Engineer: The target is the carboxypeptidase regulatory-like domain-containing protein from Gimesia: MLKLNRQMAVLLMTVGLLSGCGGHTSEVPDDLVPVTGTVKLDGEPKANITVIFNPGKKTSGTGGYGVTDQDGKYTLTHRSNKPGVEPGEYVVTFSMMGLPDGSPIPEGKDAADVGAVQLLPEKYTNPNREMNLTIATVAAPSATLDYEIKSK

The starting minibinder is: SAERAKLRQKLRILILMLKNIMIDKGEDIAEKLGEEELYAEQMADPDGHLDLIKHWVEDGLVDDSEIPIPELIEDYLEVRRKLRQ

Predicted starting complex, target first:
Amino acid sequence: MLKLNRQMAVLLMTVGLLSGCGGHTSEVPDDLVPVTGTVKLDGEPKANITVIFNPGKKTSGTGGYGVTDQDGKYTLTHRSNKPGVEPGEYVVTFSMMGLPDGSPIPEGKDAADVGAVQLLPEKYTNPNREMNLTIATVAAPSATLDYEIKSK
Amino acid sequence: SAERAKLRQKLRILILMLKNIMIDKGEDIAEKLGEEELYAEQMADPDGHLDLIKHWVEDGLVDDSEIPIPELIEDYLEVRRKLRQ
Repeated sequence: MLKLNRQMAVLLMTVGLLSGCGGHTSEVPDDLVPVTGTVKLDGEPKANITVIFNPGKKTSGTGGYGVTDQDGKYTLTHRSNKPGVEPGEYVVTFSMMGLPDGSPIPEGKDAADVGAVQLLPEKYTNPNREMNLTIATVAAPSATLDYEIKSK
Repeated sequence: SAERAKLRQKLRILILMLKNIMIDKGEDIAEKLGEEELYAEQMADPDGHLDLIKHWVEDGLVDDSEIPIPELIEDYLEVRRKLRQ
């Protein structure tokens, strides 16, 4: 009497399905909110400022980041590389690394190798809410958030 | 290349985000573990070798219940891995 190996056939099919479904668990929220804006330094749009929306205790996600372009404009990118951030409240920090005279880090050089320093005051670069008063609330369908910061 | 430049920029940003999360807690943890010198060295490095923070999270020494630190560390390590290639 020939025994049919139905258990073996089912296992082969399920192994194939499991291989197609395995290892992809990157959680990307479906409801990212697009965020754009401008940054002015001392009244002028400023390029190459890193803008970070830092997650806090009441934030439902990882936040996001952007770097200002030549017109001082930024667009937030989620850690998943999609535009936007999760809805919520964020502490906004700014960073601008450069040489002590204020000039940009030379192309192809590491910041440490050329003695680069933070060019912005600590109240903009430190996420501590007792020091940093820049708070953003992000809610659907989108946000435009403009900032003016001062070098001194 | 353009792809590697984007990865280097993302790496620097992830380092800033992780340091921002740790700015208030990391010194206290390092003191309790006798790791103050290594912690200060890693926090001062603008090109970021944050392996100490990774180990603290894995060992449950950092309270991450309200902040998604493990996801940021996973992204940081992935970008580092891609840059080694």

Analyst: All structures and binding changes here are computed predictions, not measurements.

Engineer: Consider Q9M+L16W+E66R, where the old side chains touch target Val67, Ile52 and Lys57, respectively. Does it raise, lower, or preserve binding?

Analyst: It lowers predicted binding sharply, and no reliable complex emerges. Tryptophan may crowd the interface, or arginine may repel target Lys57.

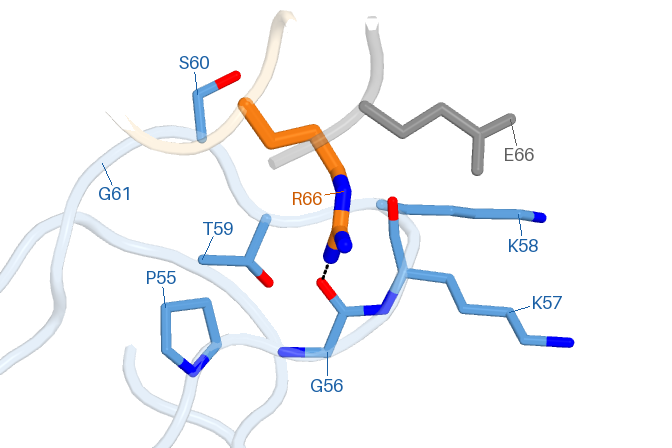
E66R near target Lys57, with the old side chain gray, the new one orange and target residues blue. These views use one predicted model apiece and draw its polar contacts as dashes; the discussion ignores those that don't recur across predictions.

Engineer: Binder Asp24 grazes target Asn128. After D24E, does the binder bind more or less avidly?

Analyst: Apparently neither; predicted binding looks unchanged. Glutamate keeps the charge and finds no lasting partner. The parent sequence, our best so far, stays.

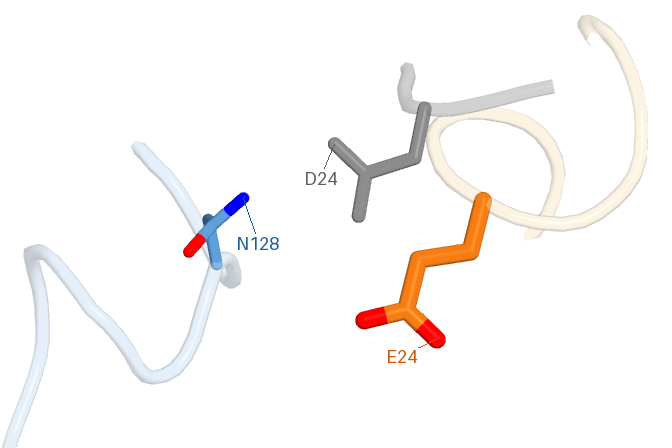
D24E beside target Asn128.

Engineer: Explain what I13M+N20E+D47E does. Binder Ile13 touches target Tyr65, Asn20 hydrogen-bonds to target Asn54 and Thr93, and Asp47 lies against target Asp110.

Analyst: It severely impairs predicted binding, leaving no dependable pose. Glutamate lacks asparagine's hydrogen-bond donor, which may matter at position 20, though any of the replacements could contribute.

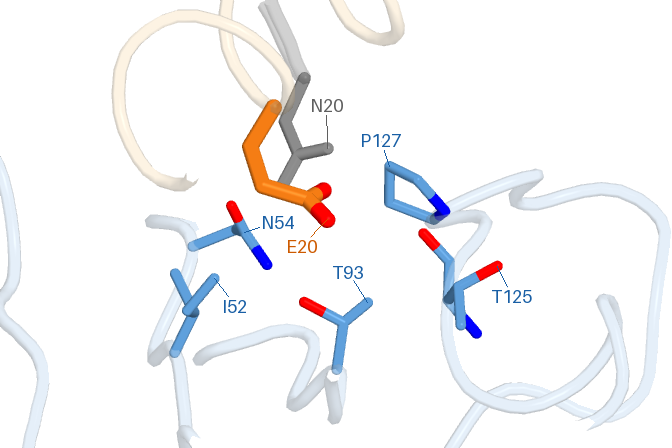
N20E near target Asn54 and Thr93.

Engineer: Binder Ile67 brushes target Pro55 and Gly56, Pro68 meets target Gly61 and Thr62, and Glu71 meets target Arg79. Quick check on I67T+P68A+E71A: gain, loss, or wash?

Analyst: A predicted gain, making this the parent sequence. Binder Thr67 has no steady partner, the alanines retain target Thr62 and Arg79, and a shift brings binder Met17 against target Gly64. Smaller side chains may let helix 4 settle better, but the credit belongs to the set.

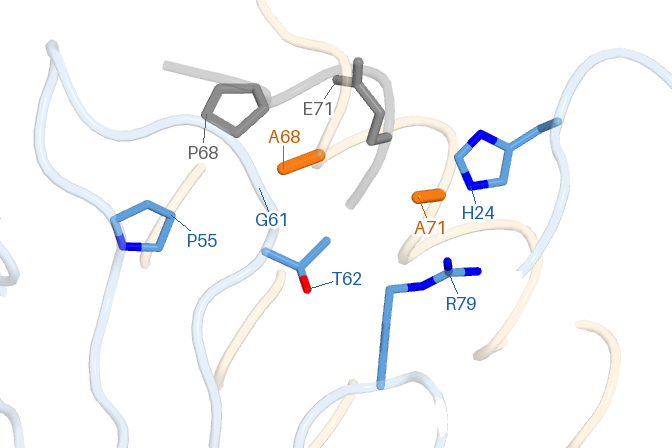
P68A and E71A with target Gly61, Thr62 and Arg79.

Engineer: Label L16M+M17G+E74M as gain, loss, or neutral. Binder Leu16 touches target Ile52, Met17 covers target Ile52, Gly64 and Tyr65, and Glu74 skims target His24.

Analyst: Loss, in the model. Binder Met16 reaches target Thr50, Ile52 and Ser95, but Gly17 makes only glancing contact and Met74 nothing lasting. Glycine probably removes useful hydrophobic packing and loosens helix 1.

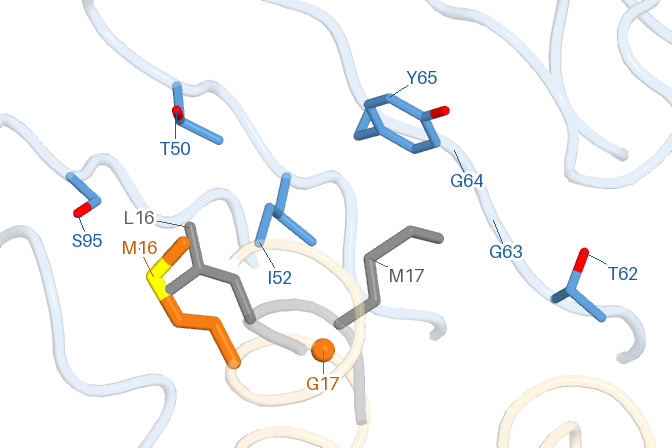
L16M and M17G near target Ile52, Tyr65 and Ser95.

Engineer: Consider L16G+K32W+L72Q. Binder Leu16 rests on target Ile52 and Leu72 on target Thr62, while Lys32 has no partner. Is binding raised, lowered, or preserved?

Analyst: Lowered, the prediction says. Binder Gln72 keeps target Thr62, but neither Gly16 nor Trp32 engages. Uncovering the target's hydrophobic Ile52 is a plausible cost.

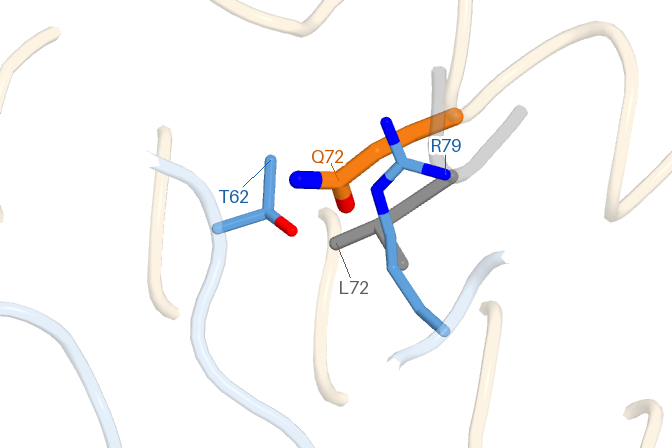
L72Q near target Thr62 and Arg79.

Engineer: Binder Pro46 touches target Ala112, Glu58 is free, and Asp75 forms a salt bridge with target Arg79. After P46V+E58M+D75Y, does it bind more or less avidly?

Analyst: Far less avidly, by prediction. Binder Val46 and Tyr75 lose contact, and Met58 only grazes target Asp110. The broken salt bridge is a likely contributor, since tyrosine cannot supply the negative charge.

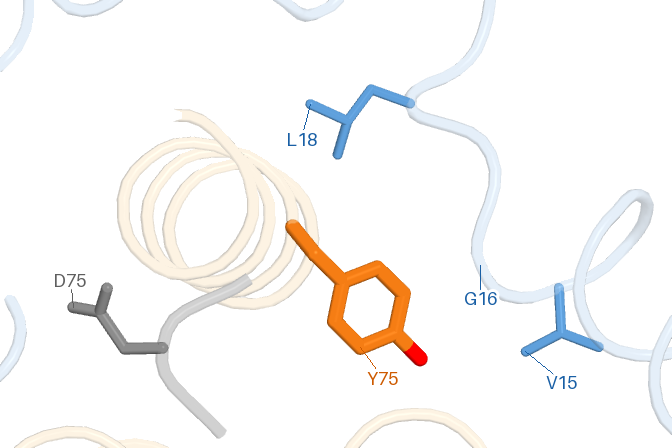
D75Y with target Val15, Gly16 and Leu18, the old binder overlaid on the new pose.

Engineer: Explain what M17L+K32Y+D64N does. Of these binder residues, only Met17 engages, against target Ile52, Gly64 and Tyr65.

Analyst: It greatly impairs modelled binding, and the binder cannot be placed reliably. Branched leucine may fit poorly where flexible methionine lies, although the other replacements could disturb the fold.

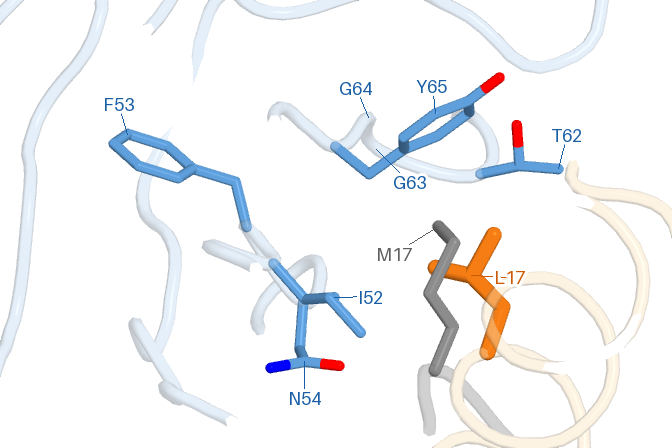
M17L among target Ile52, Gly64 and Tyr65.

Engineer: N20W+D59Y+G60W replaces the binder's hydrogen-bond partner for target Asn54 and Thr93, plus two noncontacting residues. Gain, loss, or wash?

Analyst: A predicted wash, so it is not kept. The binder docks differently, with Trp20 against target Asn54, Val91 and Leu133. That hydrophobic packing may offset the lost hydrogen bonds.

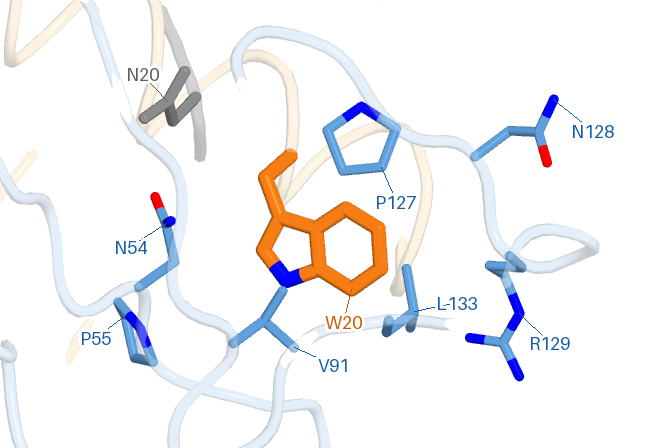
N20W with target Asn54, Val91 and Leu133.

Engineer: Binder Arg12 just reaches target Lys109. Label R12E as gain, loss, or neutral.

Analyst: A large predicted gain, and the new parent sequence. Binder Glu12 has no steady contact, but the pose shifts: the backbone of binder Ala71 now hydrogen-bonds to target Arg79, while contacts with target Gly64 and Pro55 lapse. Removing a positive charge near target Lys109 plausibly relieves repulsion.

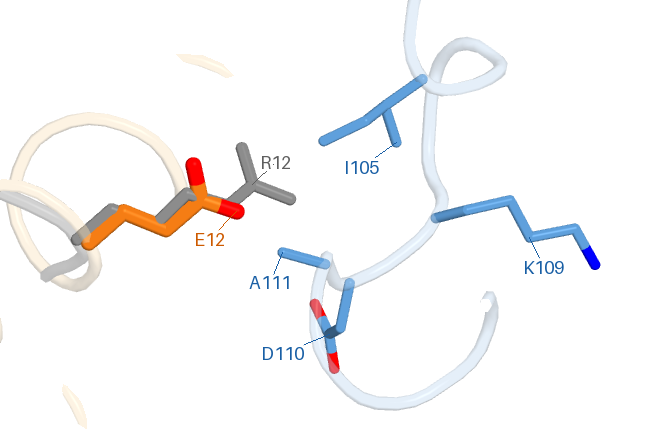
R12E near target Lys109 and Asp110.

Engineer: Consider I13L+L16A+N20G. Binder Ile13 touches target Thr50 and Tyr65, Leu16 touches target Ile52, and Asn20 bonds to target Asn54 and Thr93. Does it raise, lower, or preserve binding?

Analyst: It lowers predicted binding steeply, with no credible pose. Altering three successive helical turns probably strips away packing and hydrogen bonds together.

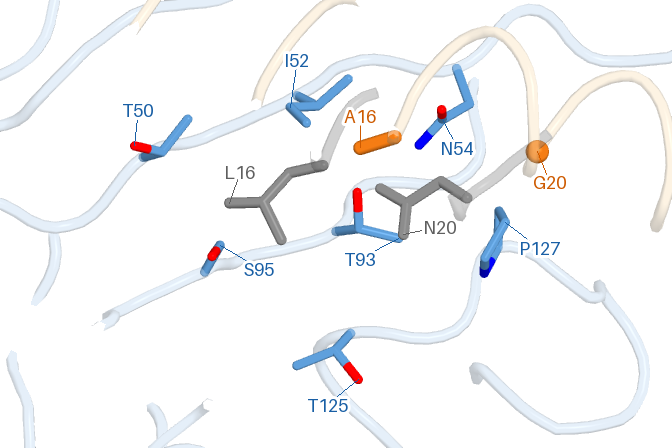
L16A and N20G near target Ile52, Asn54 and Thr93.

Engineer: Binder Arg8 and Glu12 lack steady partners, and Ala68 touches target Thr62. After R8S+E12L+A68N, does it bind more or less avidly?

Analyst: Less avidly, the model suggests. Binder Leu12 meets target Met97 and Asn68 bonds to the target's Gly61 backbone, but binder Ala71 loses its hydrogen bond. That loss, or the missing negative charge, may outweigh the additions.

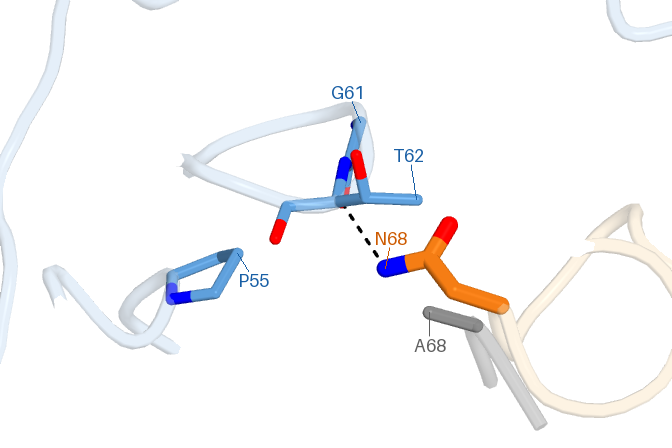
A68N beside target Gly61 and Thr62.

Engineer: Explain what I13Y+M17I+L72E does. Binder Ile13 and Met17 together cover target Thr50, Ile52 and Tyr65, and Leu72 touches target Thr62.

Analyst: It badly impairs predicted binding. Binder Tyr13 meets target Ile52, Tyr65 and Arg79, and Glu72 pairs with that arginine. However, binder Ile17 hardly makes contact and Asn20 loses both hydrogen bonds. The reshaped helix face seems to pull that asparagine out of position.

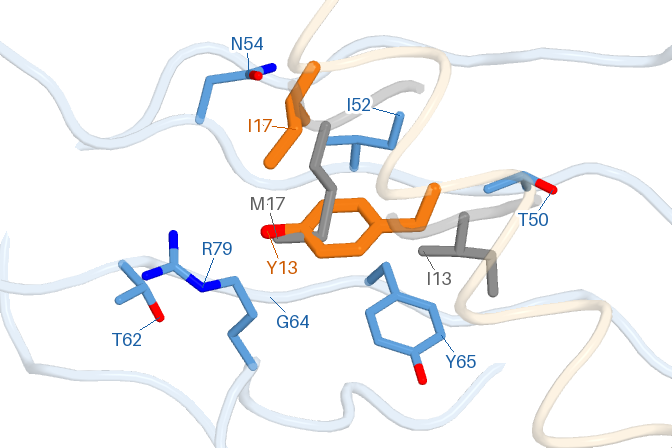
I13Y and M17I with target Ile52, Tyr65 and Arg79.

Engineer: Quick check on A68N alone, where alanine touches target Thr62: gain, loss, or wash?

Analyst: A computed wash. Asparagine again bonds to the target's Gly61 backbone, perhaps only repaying the cost of shedding water. This points to R8S or E12L, or the combination, in the earlier loss.

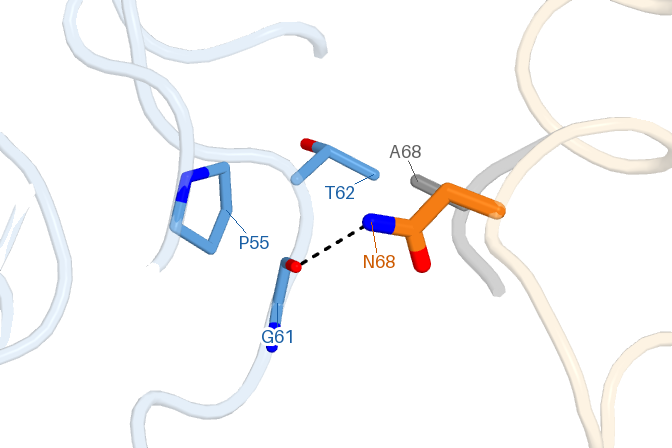
A68N near target Pro55, Gly61 and Thr62.

Engineer: Label M17R+N20S+D64L as gain, loss, or neutral. Binder Met17 lies on target Ile52 and Tyr65, Asn20 bonds to target Asn54 and Thr93, and Asp64 is free.

Analyst: A predicted loss. Binder Arg17 keeps the packing and bonds to the target's Thr62 backbone, but binder Ser20 touches only target Pro127, and Lys10 releases target Asn81. Serine is probably too short to reproduce asparagine's bonds.

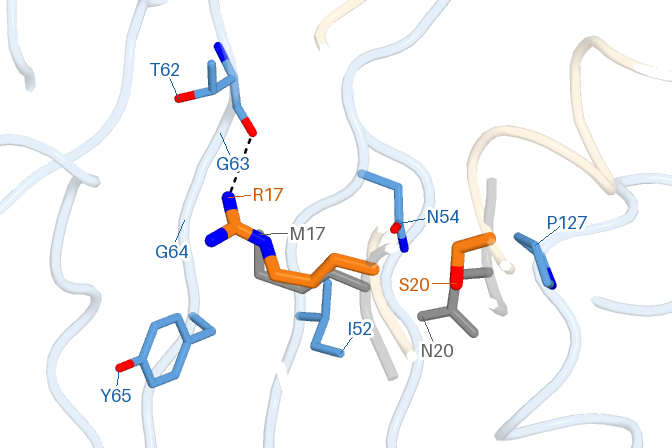
M17R and N20S near target Asn54, Thr62 and Pro127.

Engineer: Consider N20I, replacing that same hydrogen-bonding asparagine alone. Is binding raised, lowered, or preserved?

Analyst: Lowered, in the prediction. Isoleucine contacts target Asn54 and Val91, and binder Leu16 slips off target Ile52. Its side chain cannot hydrogen-bond and, unlike tryptophan, may offer too little surface to compensate.

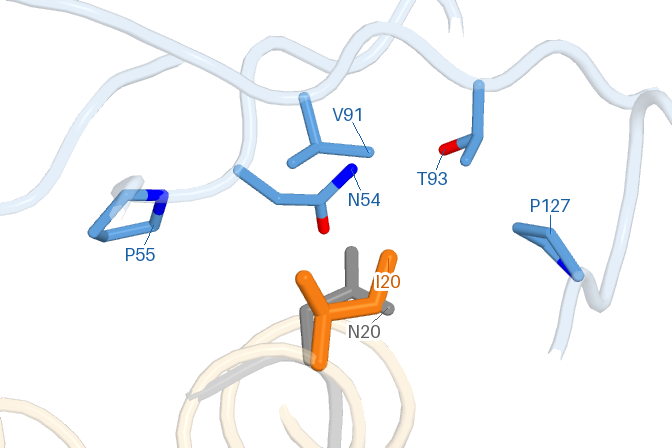
N20I with target Asn54 and Val91, the old binder overlaid on the new pose.

Engineer: Binder Leu16 touches target Ile52. After L16F, does it bind more or less avidly?

Analyst: Apparently neither; modelled binding holds level. The ring spans target Ile52, Thr93, Phe94, Ser95 and Thr125, but contacts with target Asn81, Thr50 and Thr62 drop away elsewhere, possibly cancelling the benefit.

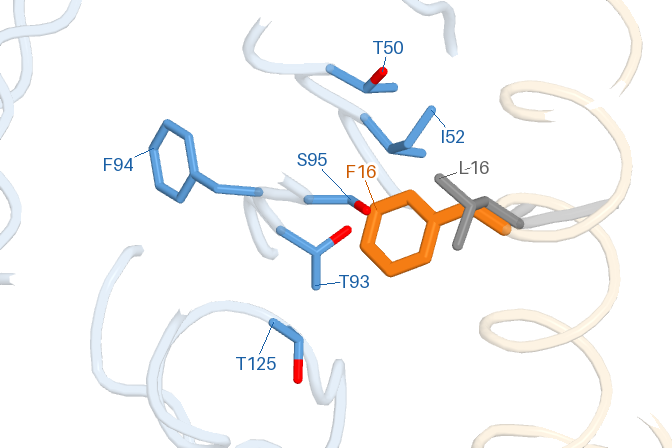
L16F among target Ile52, Thr93, Phe94 and Ser95.

Engineer: Explain what A68V does, given alanine's contact with target Thr62.

Analyst: It leaves predicted binding essentially unchanged. Valine touches the same threonine, suggesting that this position tolerates several modest side chains.

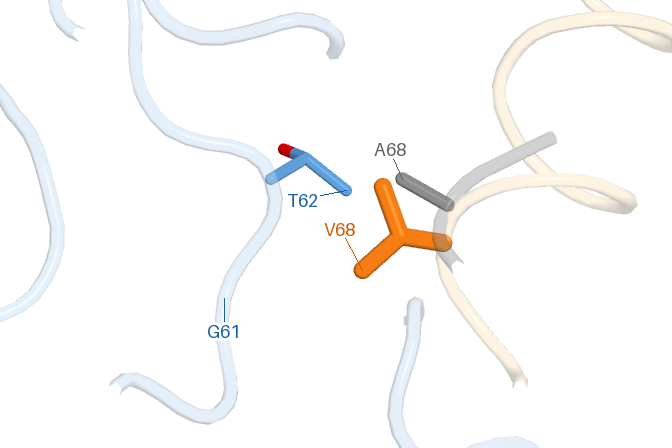
A68V beside target Gly61 and Thr62.

Engineer: Binder Ile21 and Lys25 have no steady contacts, and Asp24 skims target Pro127. I21L+D24A+K25M: gain, loss, or wash?

Analyst: A predicted gain, and all three are kept. Binder Leu21, Ala24 and Met25 settle against target Pro55, Pro127 and Lys57, respectively. Binder Asp28 gains a salt bridge with target Lys57, and Lys10 bonds to the target's Arg79 backbone. Nonpolar side chains likely suit the proline rings and lysine's hydrocarbon stem, though no single replacement can be credited.

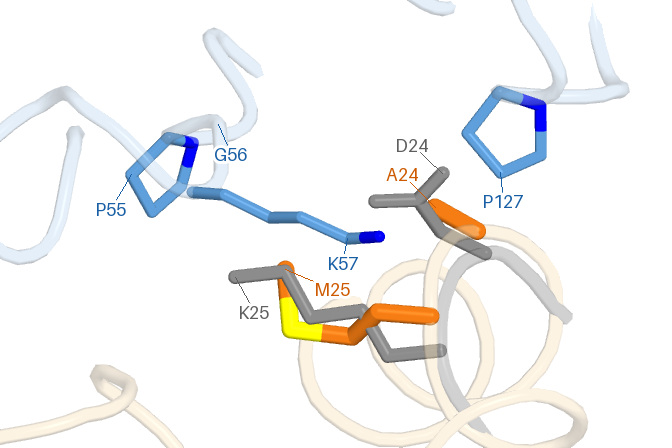
D24A and K25M with target Lys57 and Pro127.

Engineer: Which design is best overall?

Analyst: The one carrying R12E+I21L+D24A+K25M+I67T+P68A+E71A, with a confidently modelled interface and far better predicted binding than the start: SAERAKLRQKLEILILMLKNLMIAMGEDIAEKLGEEELYAEQMADPDGHLDLIKHWVEDGLVDDSETAIPALIEDYLEVRRKLRQ

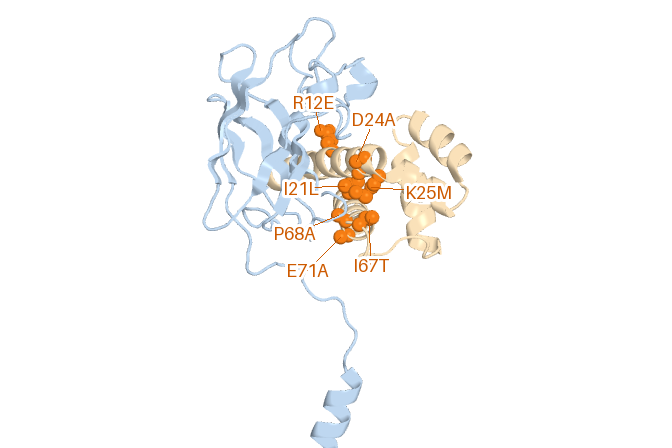
The final complex, target pale blue and binder pale orange, with side chains changed from the start as orange spheres.

Engineer: What does this target want from a binder?

Analyst: The predictions favor a hydrophobic face on helix 1, with binder Ile13, Leu16 and Met17 covering target Ile52 and Tyr65; phenylalanine is tolerated at 16. Hydrogen bonds flank that face, from binder Asn20 to target Asn54 and Thr93, and from binder Lys10 to target Arg79 and Asn81. Nonpolar residues at binder positions 21, 23, 24 and 25 suit the target's Pro55, Pro127 and Lys57.

For charge, they favor glutamate over arginine at binder position 12, despite nearby target Asp110, and aspartates at 28 and 75 to pair with target Lys57 and Arg79. On helix 4, alanine suffices at 68, while Ala71 and Leu72 also hold target Arg79.

Designs fare worse with glycine in the helix 1 face, isoleucine at 20, or combinations that replace binder Met17 or Asp75. Added contacts tend not to help when they displace the existing hydrogen bonds.